# Fitting a nanobody to a RelE/ParE family toxin

How do you grip a surface that is part grease and part polar? Our target, a type II toxin-antitoxin system RelE/ParE family toxin from Chitinophagaceae, presents aromatic and aliphatic side chains among charges and amides, beside a strand with exposed backbone. A binder must cover the nonpolar parts without stranding polar groups.

Here is the target: MEKEIVWTKQAEADFWDIVTYLKECWPPEVLTRFEKALLVKTQLLQKQPSIGFKSHKHSRFRKTFVTKYYAIIYTVKKEQLVILRVVHVRMK

And here is our starting nanobody: QVQLVESGGGLVQAGGSLRLSCAASGRTFILYAMGWFRQAPGKEREIVGAINLGNGKTYYADSVRGRVTISRDYAQNTVYLQMNSLKPEDTAVYYCAALTIFRTGRLRNEELYAYWGQGTQVTVSS

Modelled complex:
């Protein structure tokens, strides 16, 4: 069953911050790659909400990669999949 | 900000065909799906069909199944509605609408569509 996907205000802000950064600091192909990857991931989440990794500290939260540099933090509710954040992936 | 502009409406005889176009402009990279809706005089607006912009998967309402095809031109950010075997009851204002990545769900769920065009009139004469 397809769930409604809804972004929090913070997640939308995260998205626009990333778009702004990529547009200002990188060639256009980097932004295009991010945009396409996000669209593909959104479609996958429509079909398979449970594909992300669960957090040990926050069992209700899941994380899935958009690209090797960015990930979505989300939670799955009864009627909705809620995108909470879009974050940069750090190797620390 | 996304703008949607419909075109291709007009007068056509029953049994004929018509192709509607919806051109998207602005921040089109946030669009998840595009759909066609119609509203006949005195009736509630209803979905005609929709297309998922990522995978090309389509949905069609039962009232038009087999008579319409939705396609897209990736280069032009344009979605088309090809309508065949038109009937007088197809007379309506046809609207293009779009889902964004920020709120998605069932393509037939009208309340999810964030952006709407102004509409184009289709009149089918008997």
């Amino acid at each position: 069953m397809e769930k409604e996907i809804v972004w929090t205000k913070q997640a939308e802000a995260d998205f626009w911050d990333i778009v702004t950064y990529l547009k200002e600091c990188w060639p256009p192909e980097v932004l295009t790659r991010f945009e396409k990857a996000l669209l593909v991931k959104t479609q996958l989440l429509q079909k398979q909400p449970s594909i992300g990794f669960k957090s040990h500290k926050h069992s209700r939260f899941r994380k899935t990669f958009v690209t090797k540099y960015y990930a979505i933090i989300y939670t799955v509710k009864k009627e909705q999949l809620v995108i909470l954040r879009v974050v940069h992936v750090r190797m620390k | 900000q996304v703008q949607l502009v419909e075109s291709g409406g007009g007068l056509v005889q029953a049994g004929g065909s018509l192709r509607l176009s919806c051109a998207a402009s602005g921040r089109t990279f946030i669009l998840y799906a595009m759909g066609w809706f119609r509203q006949a005089p005195g009736k509630e607006r209803e979905i005609v069909g929709a297309i998922n912009l990522g995978n090309g998967k389509t949905y069609y309402a039962d009232s038009v199944r087999g008579r319409v095809t939705i396609s897209r031109d990736y280069a032009q950010n344009t979605v088309y509605l090809q309508m065949n075997s038109l009937k007088p009851e197809d007379t309506a204002v046809y609207y293009c609408a779009a889902l964004t990545i920020f709120r998605t769900g069932r393509l037939r769920n009208e309340e999810l569509y964030a952006y709407w065009g102004q509409g184009t009139q289709v009149t089918v004469s008997s």

Every structure and outcome here is a model's prediction, not a laboratory measurement. Numbering runs sequentially along each chain, without an antibody scheme. In each round, a script makes a substitution in the current lead, the best design so far.

## Round 1: Phe102Met

We begin in the binder's CDR3. Phe102 pairs its backbone with the target's Trp7 and nestles against Trp7, Glu12, Phe15 and Trp16. Phe102Met renders the binder less sticky in the prediction, so phenylalanine stays. Methionine keeps the backbone pairing but loses Trp16, suggesting that a flexible chain fills this aromatic corner less well than a ring.

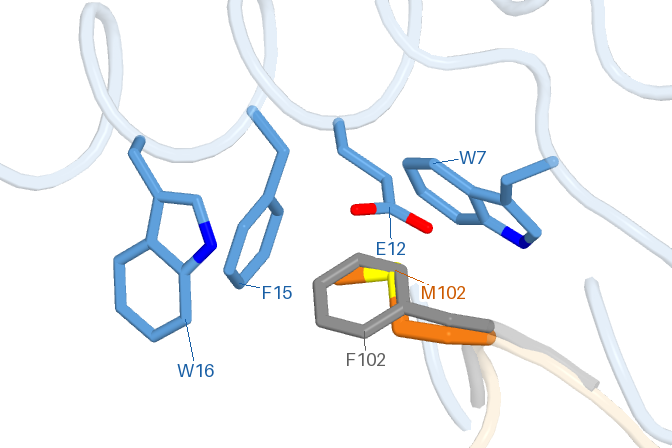
Phe102Met, with the old side chain gray, the new one orange, and the target's Trp7, Glu12, Phe15 and Trp16 blue. Throughout, dashed lines are the polar contacts of just the one model drawn; only those that persist from model to model count as bonds in the text.

## Round 2: Ile30Val

In CDR1, Ile30 leans on the target's Phe15 and Trp16. The Ile30Val variant, modelled in complex, seems about the same as a binder, and we keep isoleucine. Valine reaches the same rings, so the extra carbon apparently adds little. Elsewhere, the binder's Lys57 approaches the target's like-charged Lys47.

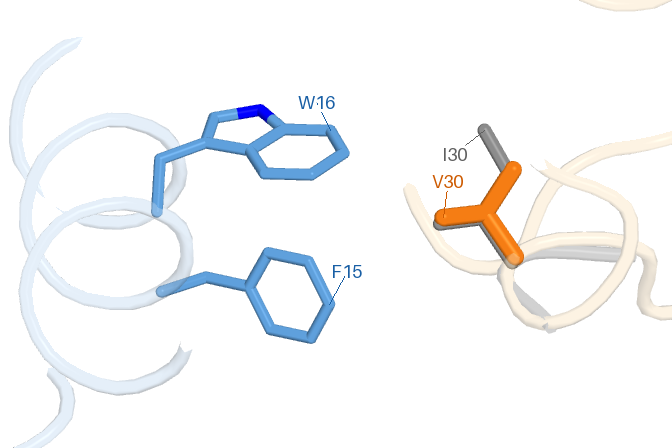
Ile30Val beside the target's Phe15 and Trp16.

## Round 3: Leu99Ile

Leu99, in CDR3, has no steady contact with the target. Built from the current lead, Leu99Ile is predicted to be the stronger binder and takes its place. Isoleucine makes no steady contact either, but the binder's Tyr32 gains a hydrogen bond to the target's Gln43. Any benefit is presumably indirect, perhaps through loop shape.

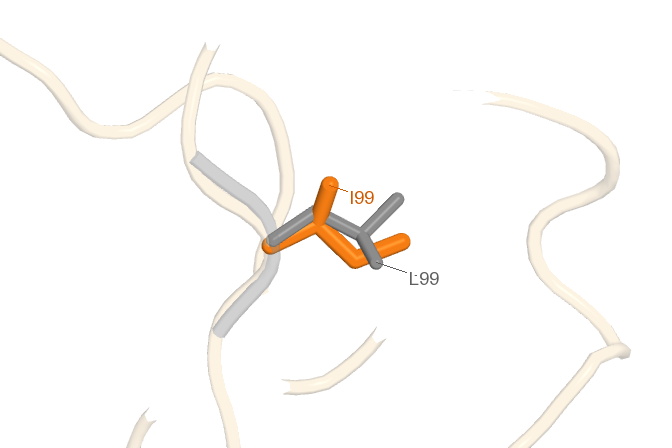
Leu99Ile, with no target residue near enough to draw.

## Round 4: Asn52Asp

Asn52, in CDR2, hydrogen-bonds to the target's Gln43. We evaluate Asn52Asp, and the result is a looser predicted binder, which we set aside. Aspartate keeps that bond, while Tyr32 loses its own to Gln43. A negative charge may be costly to shelter against a neutral amide.

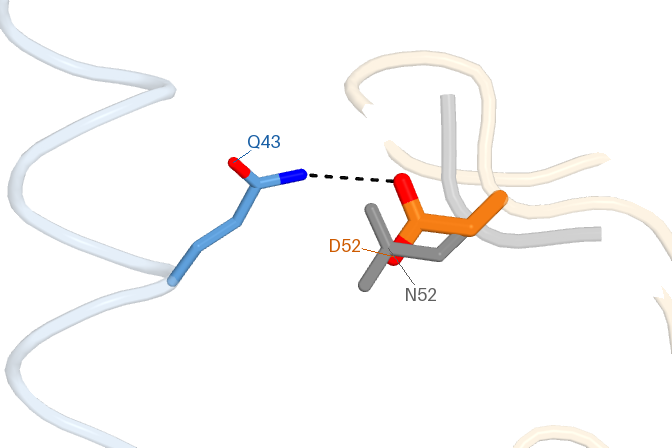
Asn52Asp beside the target's Gln43.

## Round 5: Asn52Phe

Now the same Gln43 partner becomes a ring. Asn52Phe leaves the binder about as sticky in the model, and the lead stands. Phenylalanine rests against Gln43, and both position 52 and Tyr32 lose their hydrogen bonds to it. Those bonds look replaceable, which points to charge as aspartate's problem.

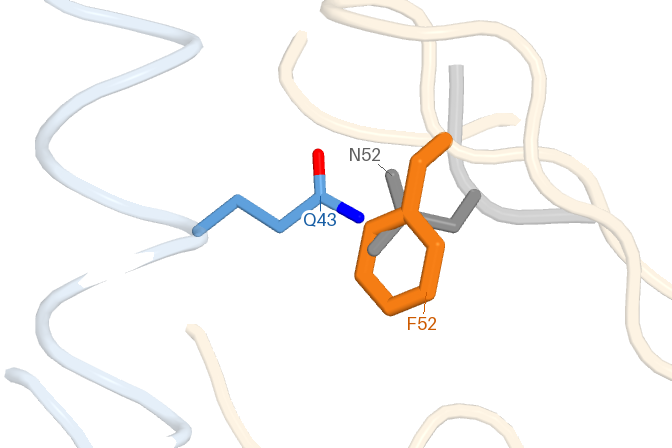
Asn52Phe beside the target's Gln43.

## Round 6: Phe102Val

We return to Phe102, amid the target's Trp7, Glu12, Phe15 and Trp16. The modelled Phe102Val variant seems a far weaker binder and is dropped. The model cannot place it with confidence, so we have no contacts to read. Valine is plausibly too short to span this corner.

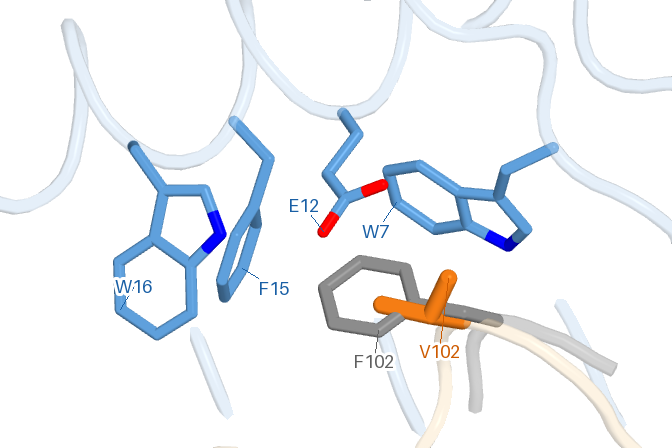
Phe102Val with the target's Trp7, Glu12, Phe15 and Trp16.

## Round 7: Gly105His

Gly105, in CDR3, only grazes the target's Glu2, Lys3, Glu4 and Gln46. Against the current lead, Gly105His is the weaker predicted binder, so glycine stays. Histidine hydrogen-bonds to the Glu2 backbone and touches Lys3 and Glu4, while the binder's Tyr32 bonds to Gln46. But Tyr32 leaves the target's Thr42, Ile101 leaves Leu38, and Leu112 leaves Glu4. The added bulk seems to unseat other residues.

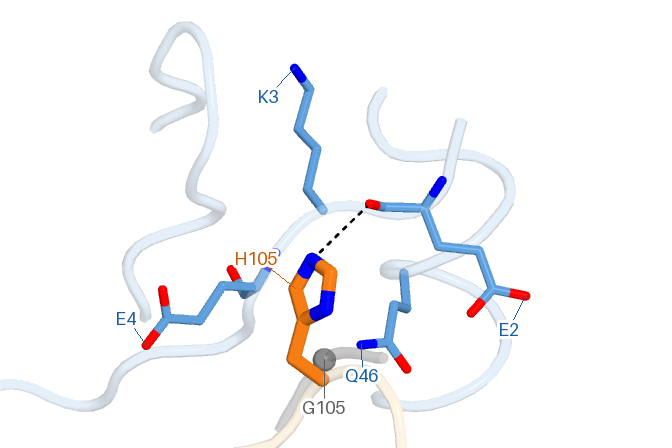
Gly105His with the target's Glu2, Lys3, Glu4 and Gln46.

## Round 8: Phe102His

Next, a different ring replaces Phe102 against the target's Trp7, Glu12, Phe15 and Trp16. Phe102His yields a far looser predicted binder and is discarded. Its docking is too uncertain to interpret. Taken with methionine and valine, this suggests the position needs both size and hydrophobicity.

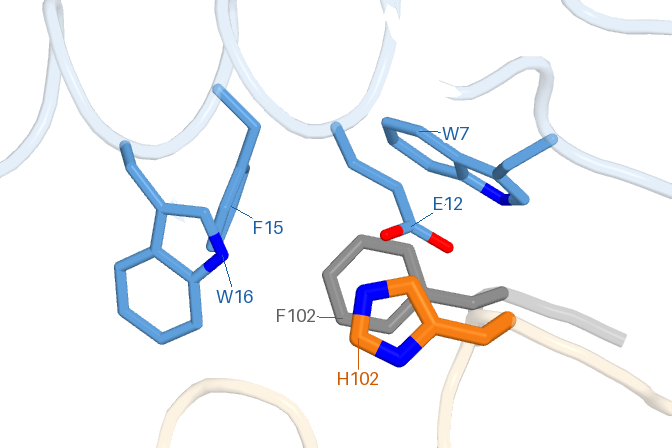
Phe102His with the target's Trp7, Glu12, Phe15 and Trp16.

## Round 9: Phe29Val

Phe29, in CDR1, lies against the target's Phe15, Trp16, Val19 and Glu35. Phe29Val makes the binder stickier in the prediction and becomes the current lead. Valine touches only Trp16. The binder's Ile30 shifts from Trp16 toward Glu35, Leu38 and Leu39, and Ile101 leaves Phe15. Removing the ring may let CDR1 settle more comfortably.

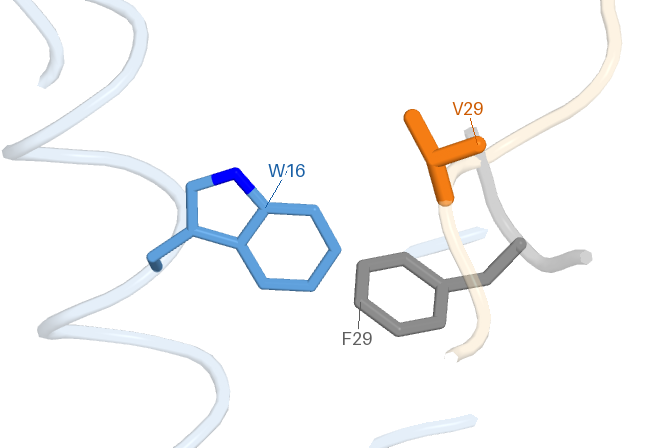
Phe29Val beside the target's Trp16, with the old binder laid onto the new pose.

## Round 10: Ile30Gly

Ile30 now contacts the target's Phe15, Glu35, Leu38 and Leu39. Modelled in complex, Ile30Gly seems a stronger binder, and we carry it forward. The glycine backbone hydrogen-bonds to Glu35, and the binder's Val29 trades Trp16 for Phe15, Leu31 and Glu35. Tyr32 stops resting against Gln43, and Asn52 loses its bond there. Valine at 30 changed little earlier; removing the side chain entirely may let the backbone approach the helix.

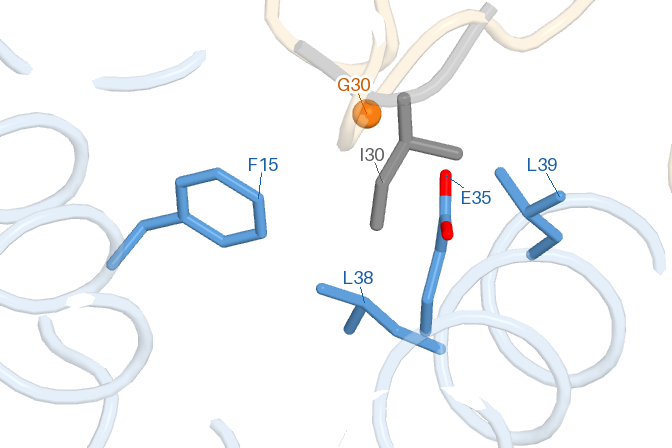
Ile30Gly with the target's Phe15, Glu35, Leu38 and Leu39.

## Round 11: Gly54Arg

Gly54, in CDR2, skims the target's Lys36, Leu39 and Val40. Built from the current lead, Gly54Arg is predicted to be far weaker and goes no further. Arginine meets Leu39, and the binder's Ile101 regains Phe15. However, Val29 swaps Leu31 for Trp16, Gly30 loses its Glu35 bond, and Tyr32 leaves Thr42. A long cation near Lys36 probably pushes the binder out of position.

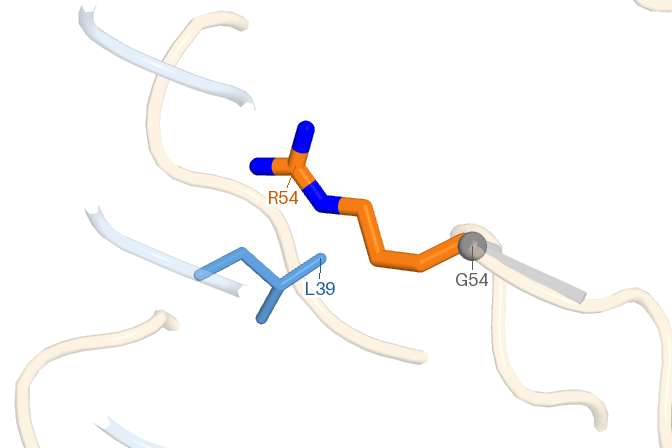
Gly54Arg beside the target's Leu39, with the old binder laid onto the new pose.

## Round 12: Val29Gly

Val29 sits among the target's Phe15, Val19, Leu31 and Glu35. With Val29Gly, we get a looser predicted binder, so valine remains. Glycine merely brushes Phe15 and Glu35, and neighbouring Gly30 loses its hydrogen bond. Position 29 apparently suits a compact hydrophobic anchor, smaller than phenylalanine but larger than glycine.

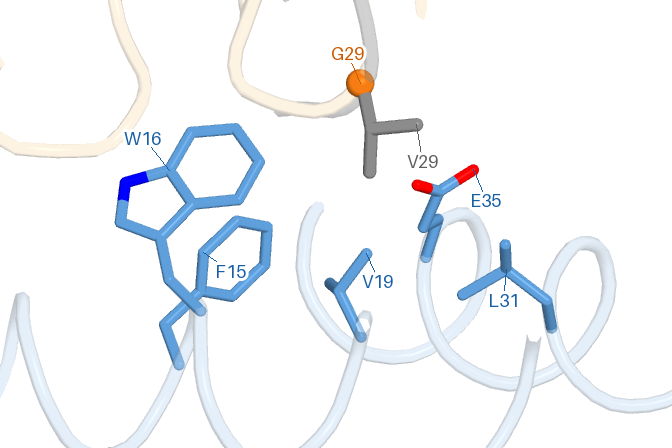
Val29Gly with the target's Phe15, Trp16, Val19, Leu31 and Glu35.

## Round 13: Ile101Thr

Ile101, in CDR3, hydrogen-bonds through its backbone to the target's Trp7 and touches Trp7, Leu38, Leu39 and Thr42. Ile101Thr renders the modelled binder less sticky, and we leave it behind. Threonine keeps only the Trp7 interactions. It is probably too short and polar for the leucine patch.

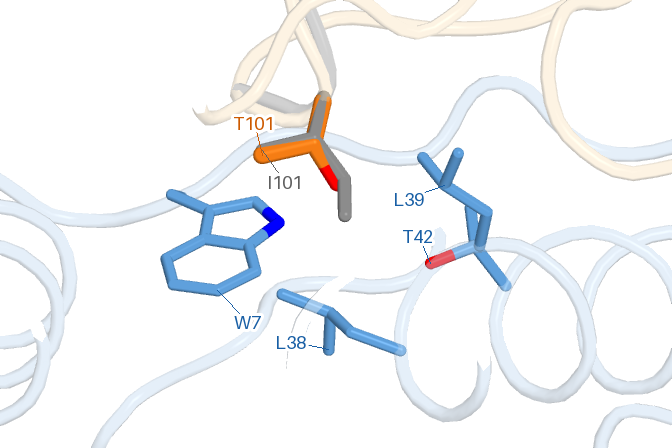
Ile101Thr with the target's Trp7, Leu38, Leu39 and Thr42.

## Round 14: Ile101Phe

Now we enlarge Ile101, between the target's Trp7, Leu38, Leu39 and Thr42. The modelled Ile101Phe variant seems weaker, so isoleucine stays. The ring keeps the backbone bond, adds Phe15 and Glu35, and loses only Thr42, while the binder's Asn52 regains its Gln43 bond. These contacts do not readily explain the decline; shape may matter more than reach.

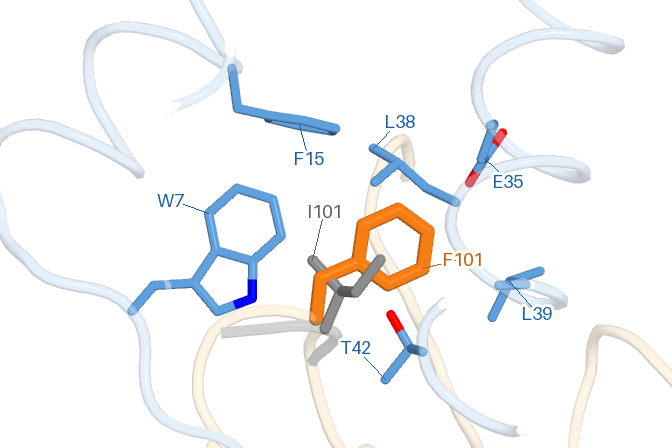
Ile101Phe with the target's Trp7, Phe15, Glu35, Leu38, Leu39 and Thr42.

## Round 15: Arg27Leu

Arg27, in CDR1, lies against the target's Trp16. Compared with the current lead, Arg27Leu is a far weaker predicted binder and is not kept. No reliable docking emerges. Arginine can offer an indole ring a cation–π interaction that leucine cannot, though that explanation remains conjecture.

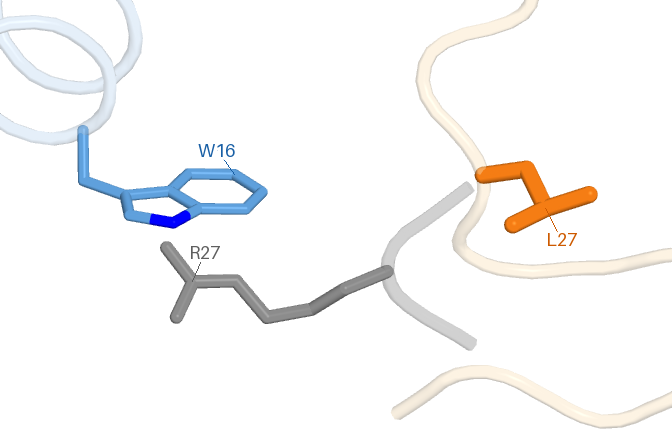
Arg27Leu beside the target's Trp16, with the variant laid onto the earlier design's pose.

## Round 16: Tyr32Gly

Tyr32, in CDR1, covers the target's Leu39 and Thr42 and by now hydrogen-bonds to Gln46. Tyr32Gly gives a far looser predicted binder, so tyrosine stays. Glycine scarcely reaches Leu39. The binder's Ile101 gains Phe15, but both it and Thr104 lose Thr42, and Asn55 loses its bond to Gln43. The ring probably braces neighbouring loops as well as covering the helix.

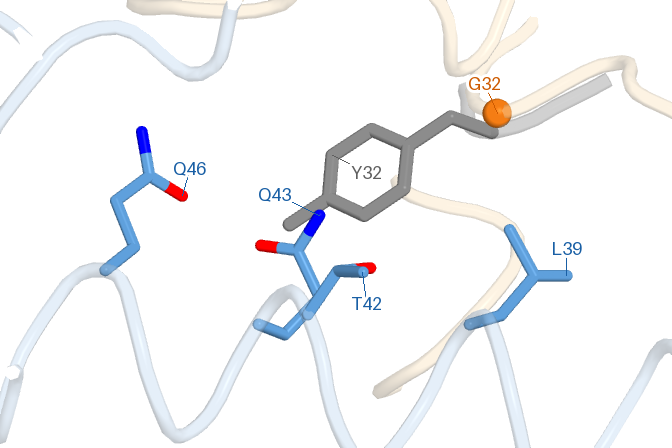
Tyr32Gly with the target's Leu39, Thr42, Gln43 and Gln46.

## Round 17: Asn55His

Asn55, in CDR2, hydrogen-bonds to the target's Gln43. Asn55His leaves predicted stickiness about unchanged, and the lead holds. Histidine rests against Gln43 while the binder's Tyr32 picks up a hydrogen bond to it, which may compensate.

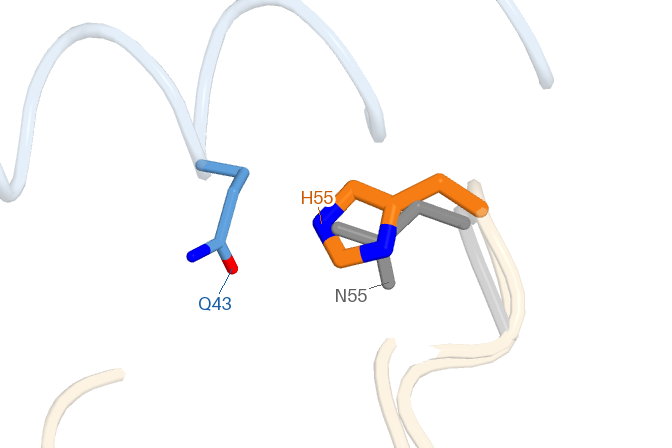
Asn55His beside the target's Gln43.

## What this target asks of a binder

The best design carries Phe29Val, Ile30Gly and Leu99Ile. It has a confidently modelled interface and is predicted to bind far better than the start.

Here is its sequence: QVQLVESGGGLVQAGGSLRLSCAASGRTVGLYAMGWFRQAPGKEREIVGAINLGNGKTYYADSVRGRVTISRDYAQNTVYLQMNSLKPEDTAVYYCAAITIFRTGRLRNEELYAYWGQGTQVTVSS

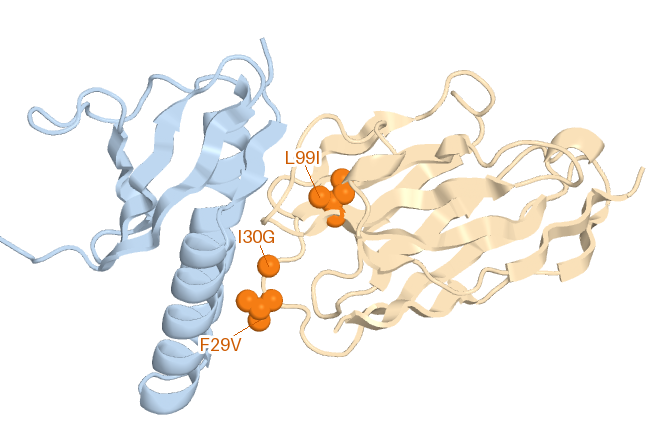
The final complex, with the target pale blue, the binder pale orange, and side chains that differ from the start as orange spheres.

The predictions favor a CDR3 laid along the target's strand, with backbone bonds from Ile101 and Phe102 to Trp7 and from Thr104 to Ile5, plus a salt bridge from Arg103 to Glu4. They favor phenylalanine at binder position 102 for the aromatic corner, isoleucine at 101 for the leucine patch, and isoleucine behind the interface at 99.

In CDR1, they favor arginine at 27 against the target's Trp16, a compact hydrophobe at 29, glycine at 30 beside Glu35, and tyrosine at 32 across Leu39 and Thr42. Positions 52 and 55, near Gln43, tolerate the neutral replacements tried.

They disfavor negative charge at 52, bulky replacements for the glycines at 54 and 105, and smaller or more polar residues at 101 and 102. Added bulk is no guarantee either: at 29 and 101, phenylalanine touches more of the target yet gives the weaker predicted binder.